Fitting an antibody to an acidic helix of acylphosphatase

Carboxylates are well solvated, so a binder that covers them must replace the water it displaces with hydrogen bonds or opposite charges. This site on an actinomycete acylphosphatase posed that problem: one helix carried Glu39, Glu41 and Asp42, with nonpolar residues and arginines close by. All structures and binding effects described here were predicted by computation, and none was measured.

Target sequence: MADQSADRPAPSRGCTTGRLLRVSGRVQGVFFRASTQSEAEDLSLTGWVRNTDQGDVEVLIGGQGPAVDALIRWCHRGPEKARVDHVDERGATDEELASLPASGFEIRR

Starting antibody Fv: VH: EVQLQQSGADLVKPGASVKLSCTASGFTFTDLVMHWVKQRPEQGLEWIGRIVVKFGFIKYDPKFQGKATITTDTSSNTAYLQLSSLTSEDTAVYYCASYIRGRNQYFEYWGQGTSVTVSS VL: DIQMTQSPASLSASVGETVTITCRASGNILFLLAWYQQKQGKSPQLLVYSPDNLKDGVPSRFSGSGSGTQYSLKINSLQPEDFGSYYCQHYSTAPYTFGGGTKLEIK

Numbering runs sequentially along each chain. Antibody residues are labelled heavy or light, and unlabelled residues belong to the target. Each mutant was made from the best design so far and compared with it.

The first mutant was heavy Phe57Thr + light Leu32Phe. Heavy Phe57, in CDR-H2, lay against Leu43, Ser44, Gln64 and Ala67, and light Leu32, in CDR-L1, against Ala34. It ranked far lower, and no reliable complex was predicted. Lost nonpolar surface or crowding near Ala34 could have been responsible.

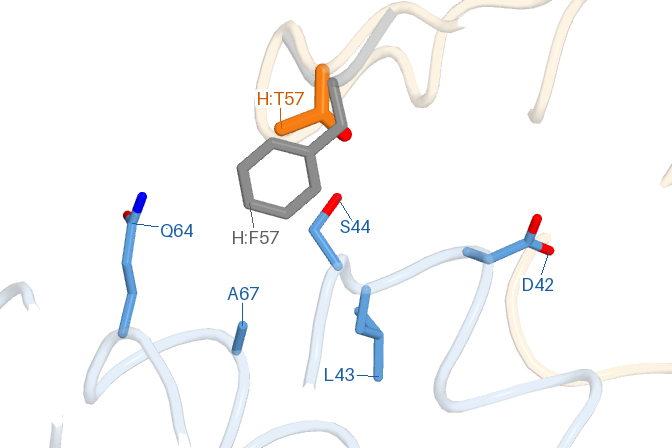
Heavy Phe57Thr overlaid on the earlier pose near Leu43, Ser44, Gln64 and Ala67, with the old side chain gray, the new one orange and target residues blue. Here and below, any dashes link polar atoms that lie close in one sampled model; the text follows the consensus of the predictions, so the two can differ.

Heavy Arg50Asn replaced a CDR-H2 arginine that formed a salt bridge with Asp42 and a hydrogen bond to the Glu41 backbone. The ranking stayed about level, and the mutation was not kept. The asparagine only grazed Asp42, but heavy Lys59 took over the backbone bond, perhaps compensating.

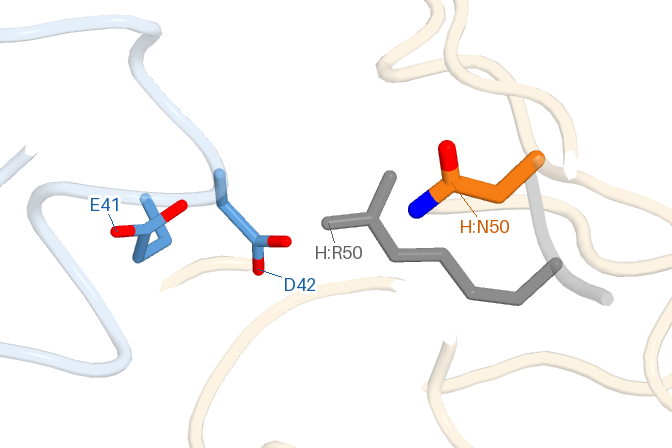
Heavy Arg50Asn beside Glu41 and Asp42.

Heavy Gln105Thr shortened a CDR-H3 residue that rested on Ser38 and hydrogen-bonded to Ser38 and Glu39. This mutant ranked far lower, with its placement uncertain. Threonine probably could not reach both partners.

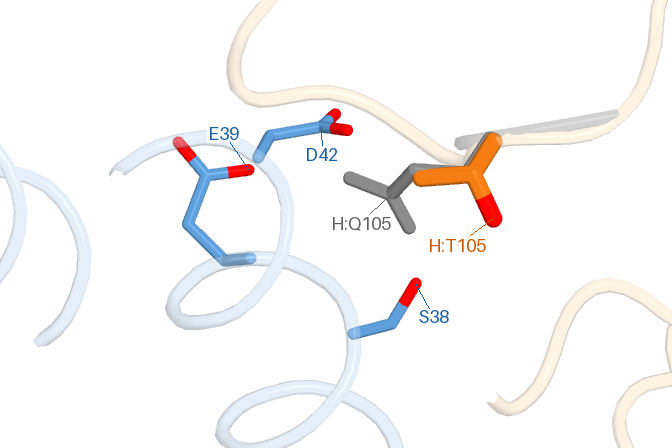
Heavy Gln105Thr overlaid on the earlier pose near Ser38, Glu39 and Asp42.

Heavy Arg50Asn + heavy Arg101Lys altered the arginine paired with Asp42 and another, in CDR-H3, that paired with Glu39 and leaned on Leu43. The pair ranked far lower and gave no dependable structure. Since heavy Arg50Asn alone was tolerated, suspicion fell on the lysine or the combination. Lysine keeps the charge but lacks arginine's broad hydrogen-bonding head.

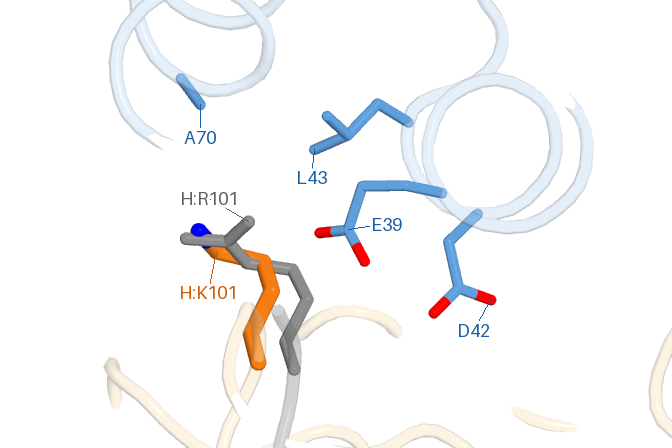
Heavy Arg101Lys with Glu39, Asp42, Leu43 and Ala70.

Heavy Tyr99Phe removed the hydroxyl from a CDR-H3 tyrosine that both contacted and hydrogen-bonded to Asp42. It ranked far lower, and the complex could not be modelled confidently. The likely cost was covering a carboxylate without giving it a donor.

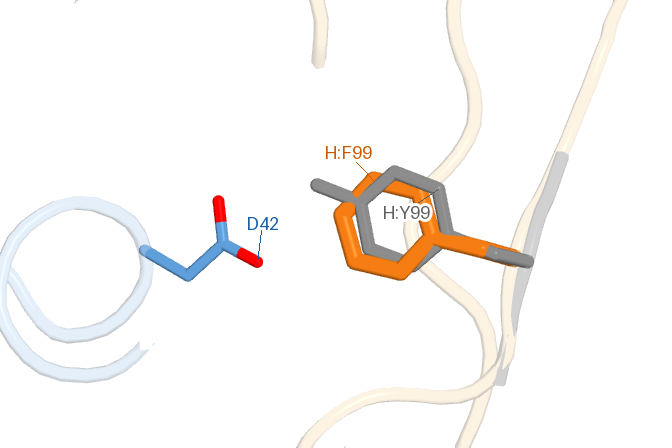
Heavy Tyr99Phe overlaid on the earlier pose beside Asp42.

Light Leu30Glu put a charge in CDR-L1, where leucine had touched Ala34 and Ile107. It ranked far higher and became the best design so far. Glutamate kept the same neighbours, while heavy Lys54 no longer sat close to the like-charged Arg73. That relief may have helped, but the local contacts did not explain so large a gain.

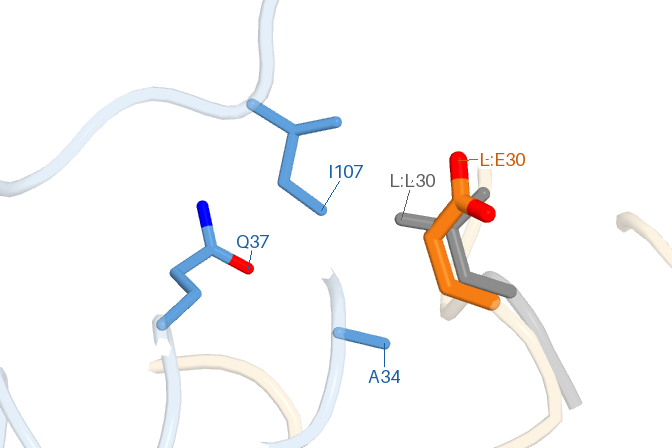
Light Leu30Glu with Ala34, Gln37 and Ile107.

Heavy Phe57Met + light Phe31Met exchanged two rings for flexible chains. The heavy ring now covered Leu43, Ser44 and Ala67, and the light ring met the target's own Phe31. The mutant ranked far lower. Heavy Met57 lost Ala67, light Met31 kept its partner, and heavy Phe55 gained Ala70. Flat, rigid rings may have fitted better, at either position or both.

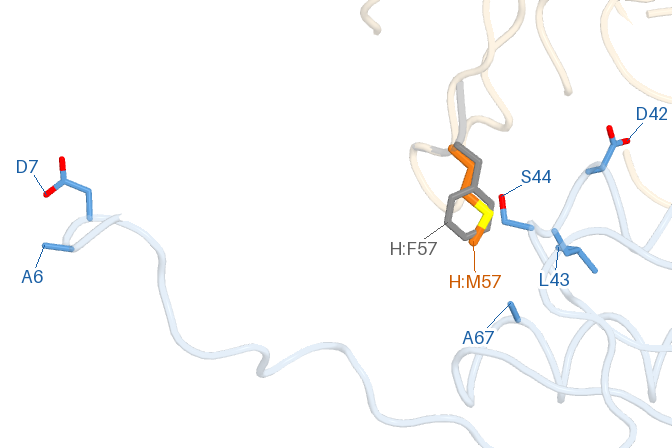
Heavy Phe57Met near Asp42, Leu43, Ser44 and Ala67.

Heavy Arg50Phe + light Thr93Asn changed the arginine that held Asp42 and the Glu41 backbone, along with a CDR-L3 threonine resting on Glu41. The result ranked far lower, without a trustworthy binding mode. A nonpolar ring beside carboxylates was a plausible cause, though the asparagine could not be excluded.

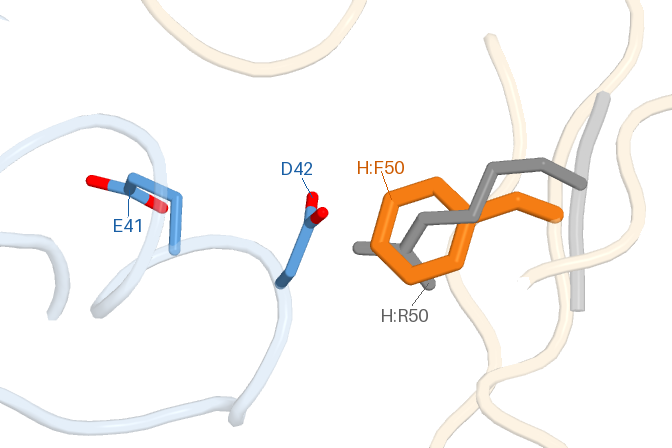
Heavy Arg50Phe beside Glu41 and Asp42.

Heavy Phe55Trp enlarged a CDR-H2 ring that sat on Leu43, Pro66 and Ala67. It ranked lower. Tryptophan kept Leu43 and reached Ala70 but gave up Pro66 and Ala67, suggesting that the larger ring did not fit the same spot.

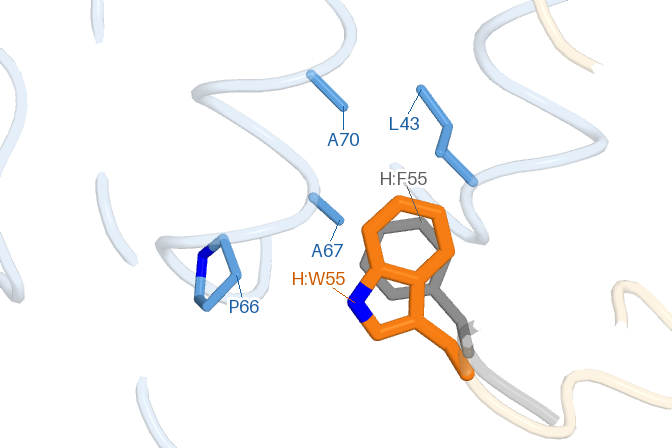
Heavy Phe55Trp with Leu43, Pro66, Ala67 and Ala70.

Heavy Tyr99Phe + light Leu32Gln removed the hydroxyl bonded to Asp42 and made the residue against Ala34 polar. This combination ranked far lower. Light Gln32 kept Ala34 and added a hydrogen bond to Ser38, but heavy Phe99 scarcely met Asp42, and heavy Lys54 was near Arg73 again. Given its earlier result alone, the missing hydroxyl was the likeliest cause.

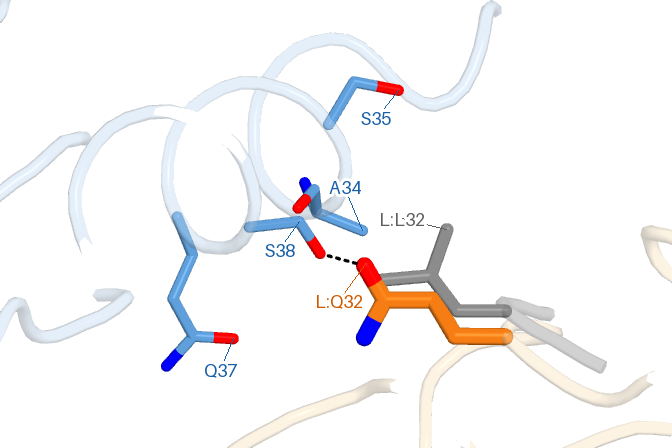
Light Leu32Gln with Ala34, Ser35, Gln37 and Ser38.

Heavy Arg50Pro + light Ser92Thr replaced the arginine bonded to Asp42 and Glu41, and a CDR-L3 serine that only brushed Gln37, Ser38 and Glu41. The mutant ranked lower. Proline made no lasting contact, and light Thr92 remained marginal. Heavy Lys59 again took the Glu41 backbone and light Thr93 gained Gln37, but light Glu30 lost Ile107. Because asparagine had given up the salt bridge harmlessly, backbone strain from proline or the light-chain shifts seemed likelier explanations.

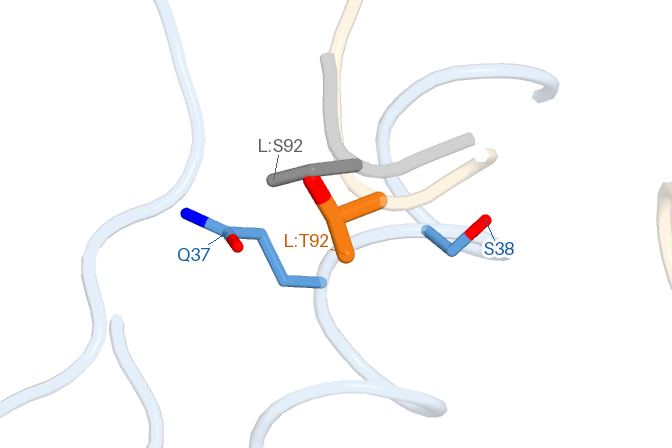
Light Ser92Thr near Gln37 and Ser38.

Heavy Phe57Ile + heavy Gly102Ser changed the ring over Leu43, Ser44 and Ala67, and a CDR-H3 glycine whose backbone hydrogen-bonded to Glu39, Trp74 and Arg77. It ranked far lower, and no convincing complex emerged. A side chain might have disturbed the glycine's close approach, or isoleucine might have covered the patch poorly.

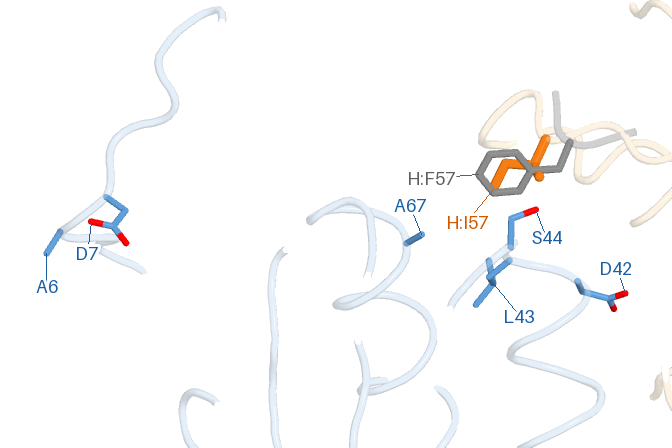
Heavy Phe57Ile near Asp42, Leu43, Ser44 and Ala67.

Heavy Gln105Thr + light Ser92Leu shortened the glutamine, now touching Ser38 and bonded to Glu39, and enlarged the serine that skimmed Gln37, Ser38 and Glu41. The pair ranked higher and was carried forward. Heavy Thr105 contacted and hydrogen-bonded to Ser38, while light Leu92 settled against Ala34 and Gln37. Light Glu30 gained a salt bridge with Arg109 and light Thr93 reached Gln37, although heavy Gly102 lost its bond to Trp74. The threonine had ranked far lower alone, so the leucine's packing or the inherited light Glu30 may have made it acceptable.

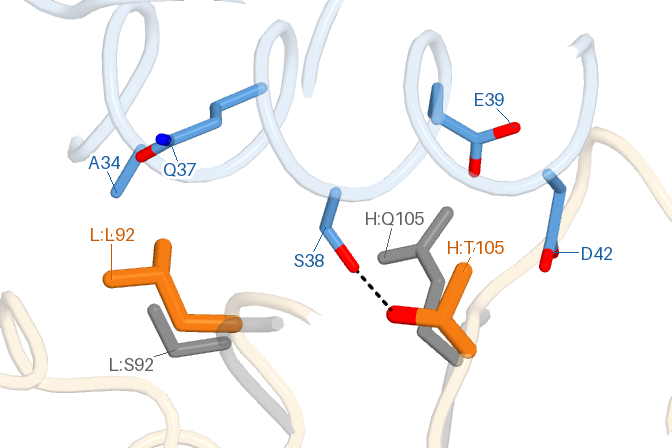
Heavy Gln105Thr and light Ser92Leu with Ala34, Gln37, Ser38, Glu39 and Asp42.

Heavy Val52Leu + light Tyr49Asn altered a CDR-H2 valine against Asp42 and a framework tyrosine hydrogen-bonded to Glu80. This mutant ranked far lower, leaving the docking unresolved. Leucine may have crowded Asp42, or asparagine may have fallen short of Glu80.

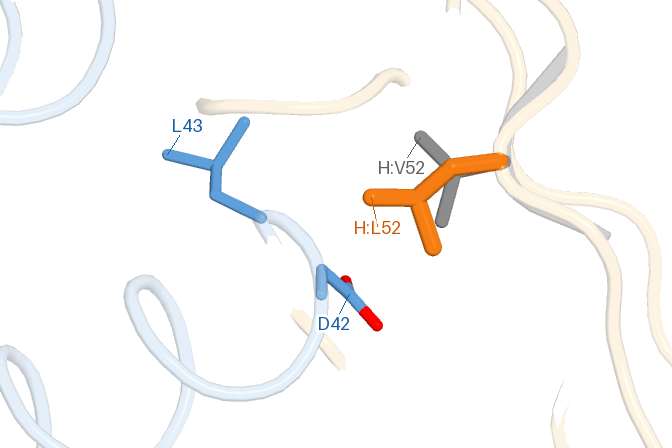
Heavy Val52Leu overlaid on the earlier pose near Asp42 and Leu43.

Light Ala94Ser + light Tyr96Arg changed two CDR-L3 residues that hardly reached Glu41 and, for the tyrosine, Asp42. It ranked higher and became the best design so far. Light Ser94 hydrogen-bonded to Glu41 through backbone and side chain, and light Arg96 formed salt bridges with Glu41 and Asp42. Heavy Arg50 also paired with Glu41 and light Ser50 met target Phe31, while heavy Arg101 lost its bridge to Glu39. Better partnering of the carboxylates probably explained the gain, though neither mutation was tried alone.

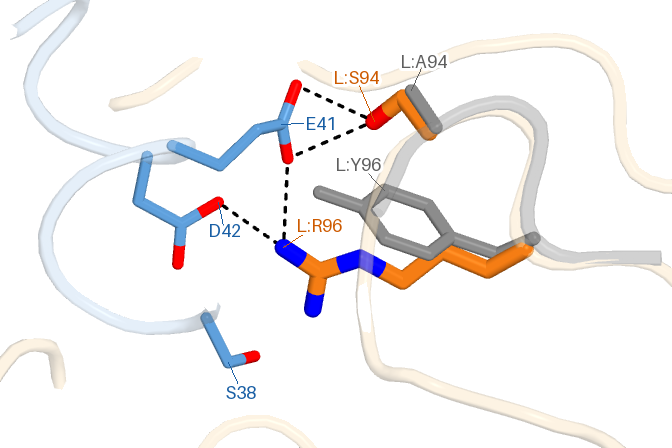
Light Ala94Ser and light Tyr96Arg with Ser38, Glu41 and Asp42.

That mutant was the best overall, combining heavy Gln105Thr with light Leu30Glu, Ser92Leu, Ala94Ser and Tyr96Arg. It ranked far higher than the start, and its interface was predicted with confidence.

Final antibody Fv: VH: EVQLQQSGADLVKPGASVKLSCTASGFTFTDLVMHWVKQRPEQGLEWIGRIVVKFGFIKYDPKFQGKATITTDTSSNTAYLQLSSLTSEDTAVYYCASYIRGRNTYFEYWGQGTSVTVSS VL: DIQMTQSPASLSASVGETVTITCRASGNIEFLLAWYQQKQGKSPQLLVYSPDNLKDGVPSRFSGSGSGTQYSLKINSLQPEDFGSYYCQHYLTSPRTFGGGTKLEIK

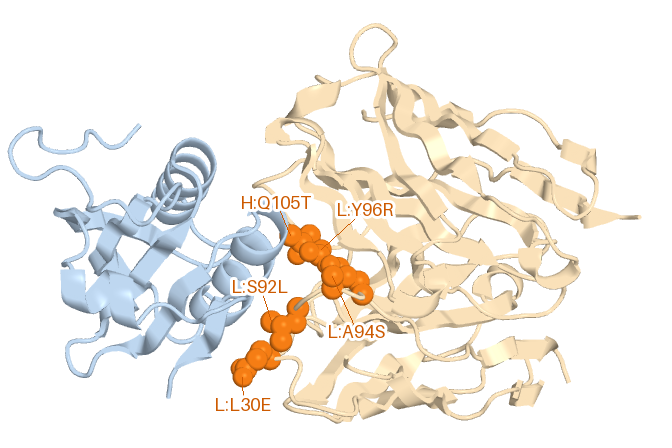
The whole final complex, with the target pale blue, the antibody pale orange and the changed side chains as orange spheres.

For this target, the predictions favored surrounding Glu41 and Asp42 with donors and positive charge: tyrosine at heavy 99, and serine with arginine at light 94 and 96. They favored phenylalanine at heavy 55 and 57 over Leu43 and Ala67, glutamate at light 30, and leucine at light 92 together with threonine at heavy 105. Heavy Val52, Arg101 and Gly102 and light Phe31 and Tyr49 seemed worth keeping, although each was changed only in a pair.

The predictions disfavored removing the heavy Tyr99 hydroxyl, enlarging heavy Phe55, and shortening heavy Gln105 on its own. Heavy 50 tolerated polar asparagine, whereas mutants with phenylalanine or proline there ranked lower. Heavy Lys54 and Arg101 both ended near Arg73, so added positive charge appeared best placed beside the carboxylates and away from that arginine.